Q: What are the starting sequences, and how does the binder sit?

A: The target is metallo-beta-lactamase domain-containing protein 1-like isoform X2 from Pecten maximus, possibly a single domain: MYEVIILKEGYSQTEGPGHQKACGTITLLKGPKNIIVDTGNPWDKDLILKGLEDNGILPFEVRFIVGTSALSDKVGNLNLFTGAIQIIAGKIFHHENYYLHAFHQGIPYEIDDDVEVVPTAGHTGSDVSVIVRNTKLGTVAVTGKYVSYVN

The starting design is an 81-residue minibinder: MKDYKKKAKEKFKDSPEEDQKIAESAGELFNILLKAVGEDDLEALGDPFSSGKTLIFKISKPMSDEELQELLKELVKEEKQ

Modelled complex:
């Protein structure tokens, strides 16, 4: 039902004292409700749009955006998906409308029968993971890295 | 046996110390997943050593919601240590 597609593989690389190169992983969950997990950096815009096009998806057909955290390399392209429901930093919102959900109590948010957003509070206290069931690969977890250099 | 901490040490032996520590931590975390799920039932999708980034993995055996939540709690617990 859902297909898990890695649009960009993230990395972090030390370039010298106090200097690193980095980018976040960008994941597409193609299915009944198209979902992007983490939107990378601002300069990843064309890569995201190309990845959606290659999968037959227009940006307005993306129904949900999930940020595994609110780090700068994971929230760079929220503006491409203003029609989607956003789940970021323990908040669920659409445009200026915010909806309370008890992530802080460990309660998952169900996107549908096969996809849920699970609180996995690491260093930030509001990190989430996405669980996708019944894929051709079985159950797939998309989990943000828990080790942080900043903060 | 698979030892992702050892694989990280070998792959990143010529990298800056900061990058080595990150890769080894990622490998150690993945070893915990392998022990909890089983070597034949868990596989990384993408690079398990992507330091500071998303870990994506598949589980090819049935797992209940409770089992998955317990697995994810163990990941958070180990990373804080």
């Amino acid at each position: 039902m859902y297909e898990v597609i890695i649009l960009k593989e993230g990395y972090s690389q030390t370039e010298g004292p106090g200097h690193q190169k980095a980018c976040g992983t960008i994941t597409l969950l193609k299915g009944p409700k198209n979902i992007i997990v983490d939107t990378g950096n601002p300069w990843d815009k064309d890569l995201i749009l190309k990845g959606l096009e290659d999968n037959g998806i227009l940006p307005f057909e993306v129904r949900f955006i999930v940020g595994t955290s609110a780090l700068s390399d994971k929230v760079g392209n929220l503006n491409l998906f203003t029609g989607a429901i956003q789940i970021i930093a323990g908040k669920i919102f659409h445009h200026e409308n915010y909806y309370l959900h008890a992530f802080h109590q460990g309660i998952p948010y169900e996107i549908d029968d096969d996809v849920e957003v699970v609180p996995t509070a690491g260093h930030t206290g509001s990190d989430v993971s996405v669980i996708v069931r019944n894929t051709k690969l079985g159950t797939v977890a998309v989990t943000g890295k828990y080790v942080s250099y900043v903060n | 046996m698979k030892d992702y901490k050892k694989k990280a040490k070998e792959k990143f032996k010529d990298s800056p110390e900061e990058d080595q520590k990150i890769a080894e931590s990622a490998g150690e975390l993945f070893n915990i997943l392998l022990k909890a799920v089983g070597e034949d039932d868990l596989e990384a999708l993408g690079d398990p050593f992507s330091s500071g980034k998303t870990l994506i993995f598949k589980i090819s055996k049935p797992m209940s919601d409770e089992e998955l939540q317990e697995l994810l709690k163990e990941l958070v617990k180990e990373e804080k240590q």

All structures and binding effects here are computed, not measured, and may be mistaken. Binder residues Leu55, Phe57 and Ile59 pair backbones with target strand residues Thr143, Ala141 and Thr139. The binder's second helix meets target Gln13 and Thr14, and its third lies across target Val118, Thr120 and Ile131.

Q: Is the p.Gly46His + p.Ile56Tyr + p.Ile59Gln variant a stronger predicted binder?

A: No, far weaker, with no reliable pose. Originally, binder Gly46 grazes target Ile6 and Glu9, Ile56 rests against target Ile6, Thr27 and Val142, and Ile59 pairs with target Thr139. Added bulk or polarity may disrupt this fit, but the edits cannot be separated.

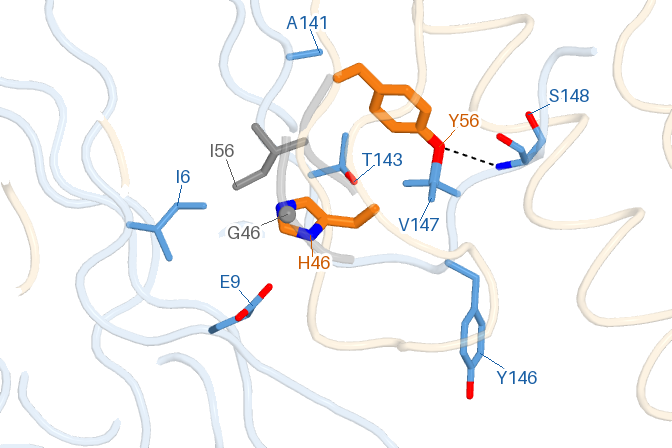
p.Ile56Tyr and p.Gly46His near target Ile6, Glu9 and Ala141, with old side chains gray, new ones orange and target residues blue. Only one of the repeated predictions is pictured each time, with dashes for its possible hydrogen bonds; only those that persist from model to model count as bonds in the text.

Q: Does p.Gly46Tyr sacrifice predicted binding strength?

A: Yes, heavily, and no convincing pose remains. This binder loop probably lacks room for a side chain beside target Ile6 and Glu9, or needs glycine's backbone freedom.

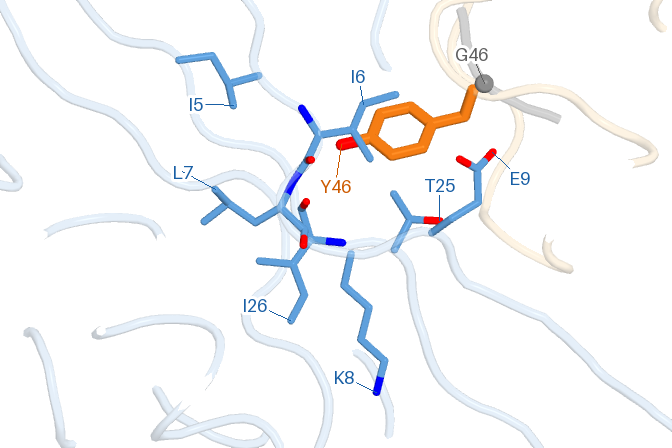
p.Gly46Tyr, overlaid on the earlier pose, near target Ile6 and Glu9.

Q: I'm tempted to drop p.Lys53Gly. Would that mean missing a better predicted binder?

A: Yes, it is expected to bind better and becomes the working design. Binder residue 53 gives up packing on target Gly10 and Tyr11 and a salt bridge to Asp73, but keeps its backbone bond to Lys145. Binder Leu75 now reaches target Thr143. Perhaps glycine lets the loop settle more comfortably.

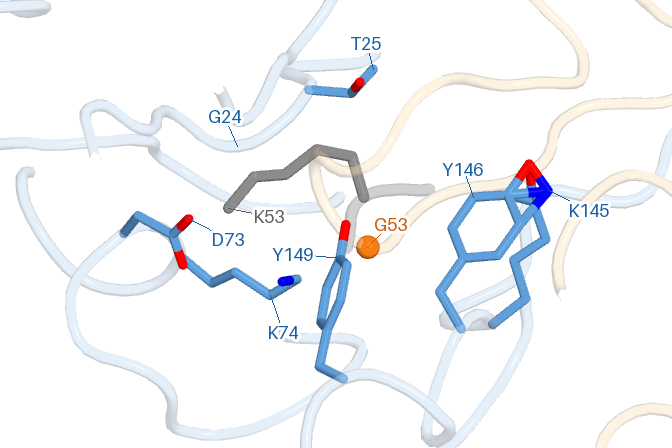
p.Lys53Gly near target Asp73, Lys74 and Lys145.

Q: Where does p.Asp19His + p.Leu29Glu + p.Leu72Tyr land relative to the working design?

A: Far below it in the predictions, with an uncertain pose. Binder Asp19 hydrogen-bonds to target Thr14, Leu29 leans on target Lys145, and Leu72 covers target Val118, Thr120 and Ile131. Losing the carboxylate, charging a packing position or enlarging the leucine could each be responsible.

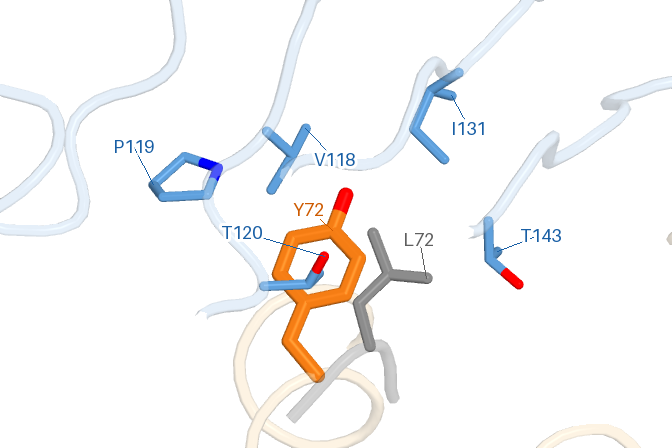
p.Leu72Tyr, overlaid on the earlier pose, near target Val118, Thr120 and Ile131.

Q: How does p.Ile22Arg + p.Ser51Gly change affinity?

A: The model raises it, and both edits join the working design. Binder residue 22 trades packing on target Tyr149 for light contact with Ser12, Gln20 and Val147. Binder Gly51 replaces serine's side-chain bond to target Ser12 with backbone pairing, and Gly53 bonds to target Lys74. Closer backbone approach may help, though neither edit is isolated.

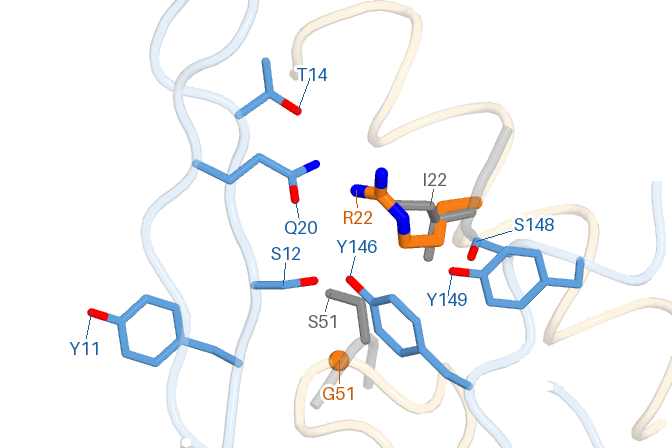
p.Ser51Gly and p.Ile22Arg near target Ser12, Gln20 and Tyr149.

Q: After p.Glu28Lys, does the binder hold the target more or less avidly?

A: Less avidly, as modelled. Neither side chain touches the target steadily, yet the binder's Gly53 loses target Lys74 and its Leu75 loses target Thr143. The effect looks indirect, and the contacts reveal no clear cause.

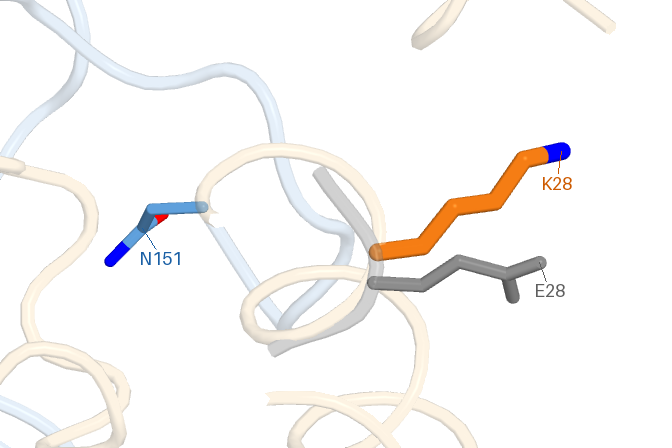
p.Glu28Lys with target Asn151.

Q: Is the p.Leu55Phe + p.Phe57Leu + p.Ser64Ala variant a stronger predicted binder?

A: No, much weaker. The binder strand stays paired, and Phe55 meets target Lys145, but Leu57 lacks phenylalanine's packing on target Ala141. Binder residue 64 still only brushes target Arg133. Despite new contacts elsewhere, binder Leu72 leaves target Val118 and Thr120, suggesting that these edits together unseat the neighbouring helix.

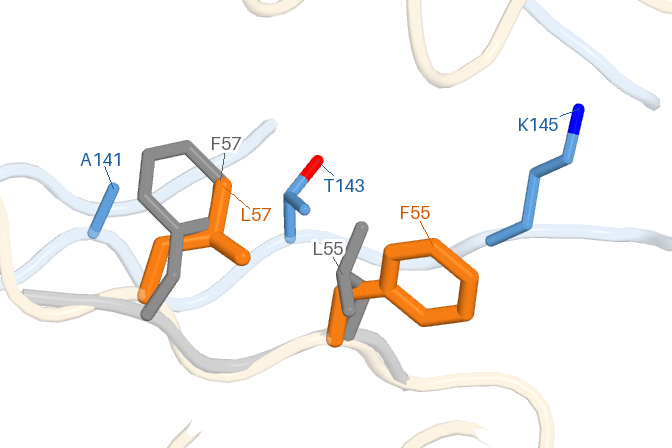
p.Leu55Phe and p.Phe57Leu near target Ala141, Thr143 and Lys145.

Q: Does p.Glu28Gln + p.Gly52Gln sacrifice predicted binding strength?

A: Yes, severely, leaving no dependable pose. Binder Glu28 has no lasting target contact, whereas Gly52 skims target Gly10, Tyr11, Cys23 and Thr25. Glutamine might crowd that spot, but position 28 is sensitive too, so blame is uncertain.

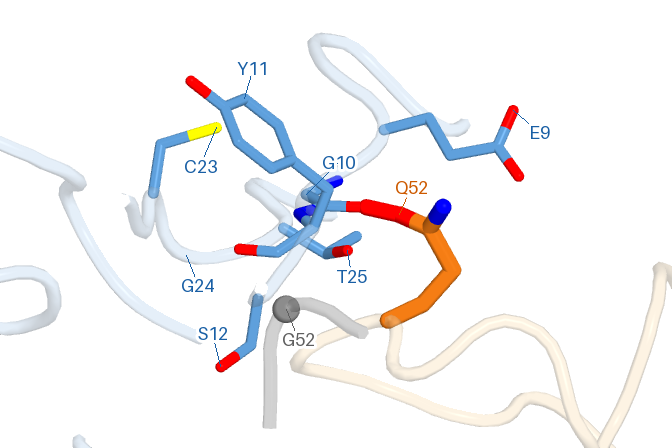
p.Gly52Gln near target Gly10, Tyr11, Cys23 and Thr25.

Q: Would dropping p.Ile59Trp + p.Lys77Gln mean missing a better predicted binder?

A: No, computed binding declines sharply. Binder Trp59 keeps the backbone bond to target Thr139 and adds packing along Thr139, Val140 and Ala141, while residue 77 stays clear of the target. However, binder Met63 loses target Arg133 and Leu75 loses target Thr143. The large ring may gain local contact at its neighbours' expense.

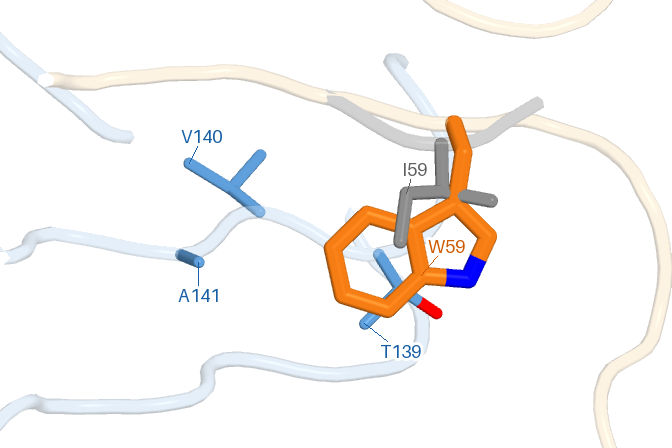
p.Ile59Trp near target Thr139, Val140 and Ala141.

Q: Where does p.Leu45Ala + p.Phe49Thr + p.Glu79Ala land against the working design?

A: Far below it, and the predicted pose is unreliable. Binder Leu45 nestles against target Leu137 and Val140, a greasy patch that alanine would cover poorly. Binder Phe49 and Glu79 make no steady target contact here but might support the fold, so any of these edits could matter.

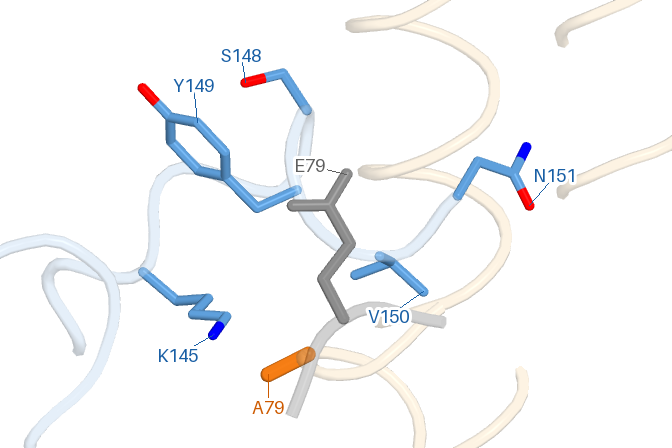
p.Glu79Ala, overlaid on the earlier pose, near target Lys145, Ser148 and Tyr149.

Q: How does p.Lys58Ala + p.Asp65Ser + p.Val76Gln change affinity?

A: It is predicted to rise, and the working design takes all three. Binder Asp65 bridges to target Arg133 but sits near the like-charged Glu116. Neutral serine hydrogen-bonds to both, plausibly relieving repulsion. Binder Ala58 still touches target Leu137, while Gln76 gives up valine's packing on target Thr120 and Ala121.

Elsewhere, binder Arg22 gains target Tyr149, Leu45 gains target Val4, and Gly53 pairs with target Tyr146 while releasing Lys74. Binder Leu72 leaves target Val118 and Ile131. No single edit can take the credit.

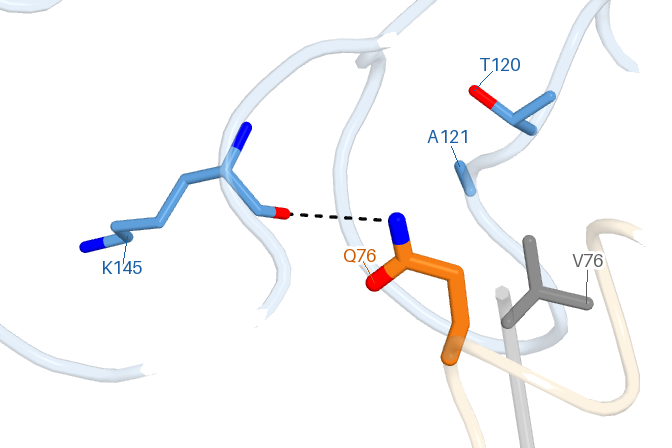
p.Val76Gln near target Thr120, Ala121 and Lys145.

Q: After p.Lys7Met + p.Ser50Ala, is binding more or less avid?

A: Neither, in the model, so the working design stays. Binder residue 7 remains off the interface. Binder Ala50 packs against target Val147, where serine only grazed Gly10 and Tyr11. Losses such as binder Thr54's contact with target Thr25 may offset that gain.

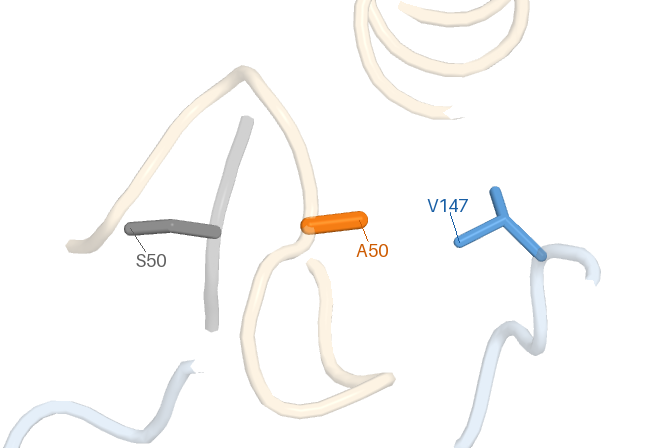
p.Ser50Ala near target Val147, with the old binder overlaid on the new pose.

Q: Is the p.Gly46Gln + p.Gly53Lys + p.Ile56Phe variant a stronger predicted binder?

A: No, far weaker, without a trustworthy pose. It puts a side chain at binder position 46, restores the less favored lysine at 53, and swaps an aromatic ring for the isoleucine against target Ile6 and Val142. Crowding would fit earlier steps, though no culprit is isolated.

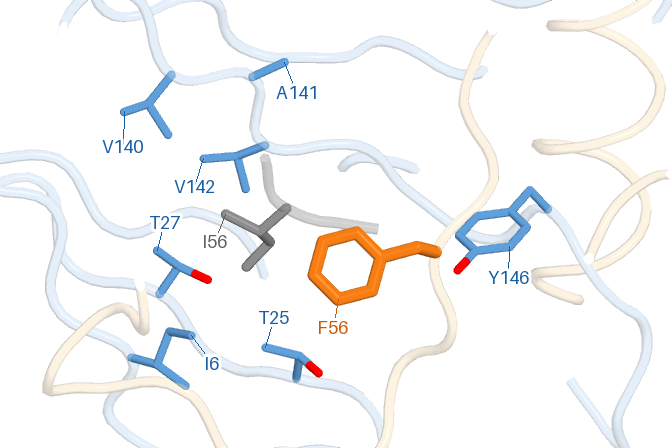
p.Ile56Phe, overlaid on the earlier pose, near target Ile6, Thr27 and Val142.

Q: Does p.Leu55Lys sacrifice predicted binding strength?

A: Yes, strength is lost. Lysine retains leucine's bonds to target Thr143 and packing on Tyr146, so the local contacts don't explain it. Binder Leu45 loses target Val4, while hydrogen bonds appear elsewhere. Leucine's compact, nonpolar shape may suit this site better than either lysine or phenylalanine.

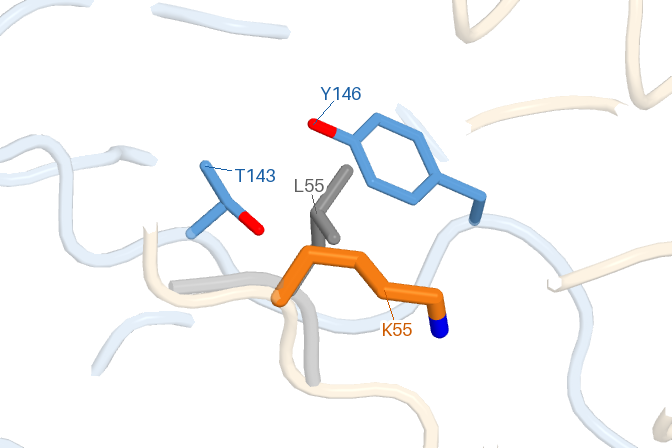
p.Leu55Lys near target Thr143 and Tyr146.

Q: Would leaving out p.Ile59Pro mean missing a better predicted binder?

A: No, expected binding falls steeply. Proline has no backbone amide hydrogen to donate, and the pairing with target Thr139 disappears. Binder Asp47 also loses packing on target Glu9. Since the tryptophan variant kept that pairing and still fared poorly, side-chain shape may matter too.

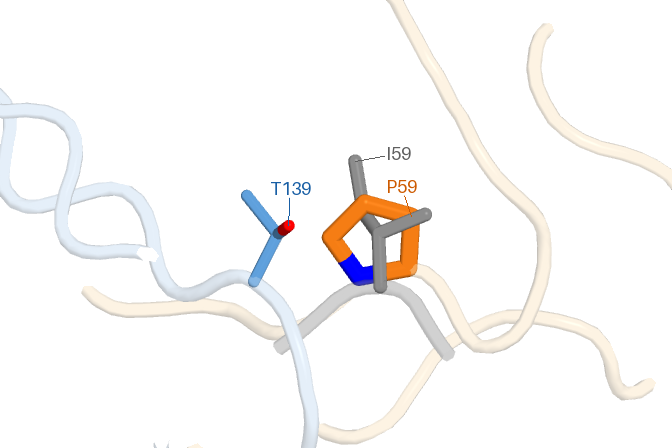
p.Ile59Pro near target Thr139.

Q: Where does p.Lys73Ile land relative to the working design?

A: On par in the predictions, so it is not carried forward. Unlike the lysine, binder Ile73 packs against target Thr120, and binder Leu72 gains target Thr143, but Leu45 loses target Val4. The added contact brings no evident net benefit.

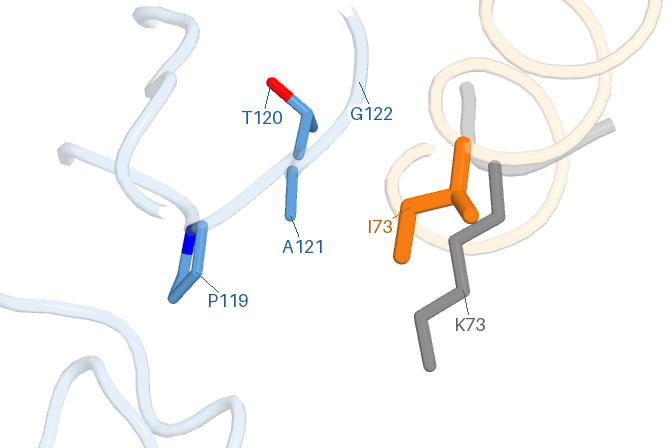
p.Lys73Ile near target Pro119, Thr120 and Ala121.

Q: Which design is best overall?

A: The one carrying p.Ile22Arg + p.Ser51Gly + p.Lys53Gly + p.Lys58Ala + p.Asp65Ser + p.Val76Gln. It is predicted to bind far better than the start, with a confidently modelled interface.

Its sequence is: MKDYKKKAKEKFKDSPEEDQKRAESAGELFNILLKAVGEDDLEALGDPFSGGGTLIFAISKPMSSEELQELLKELQKEEKQ

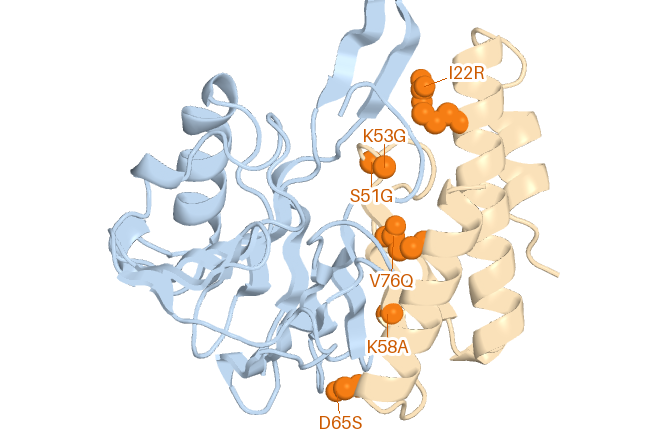
The final complex, with the target pale blue, the binder pale orange and side chains that differ from the start as orange spheres.

Q: What does this target want from a binder?

A: The predictions favor a binder strand with Leu55, Phe57 and Ile59 paired along target Thr143, Ala141 and Thr139. Medium-sized hydrophobic side chains flank it: binder Leu45 on target Val4, Leu137 and Val140, Ile56 on target Ile6 and Val142, and Leu72 on target Thr120.

They favor glycine at binder positions 46 and 53 and, less certainly, 51 and 52. The best design's polar contacts include binder Asp19 with target Thr14, Arg22 with target Ser12, and neutral Ser65 between target Glu116 and Arg133.

They disfavor proline at binder position 59, lysine at 28, 53 or 55, and bulk in place of Gly46. Larger aromatics on the strand also look unpromising, although that evidence comes only from combined edits.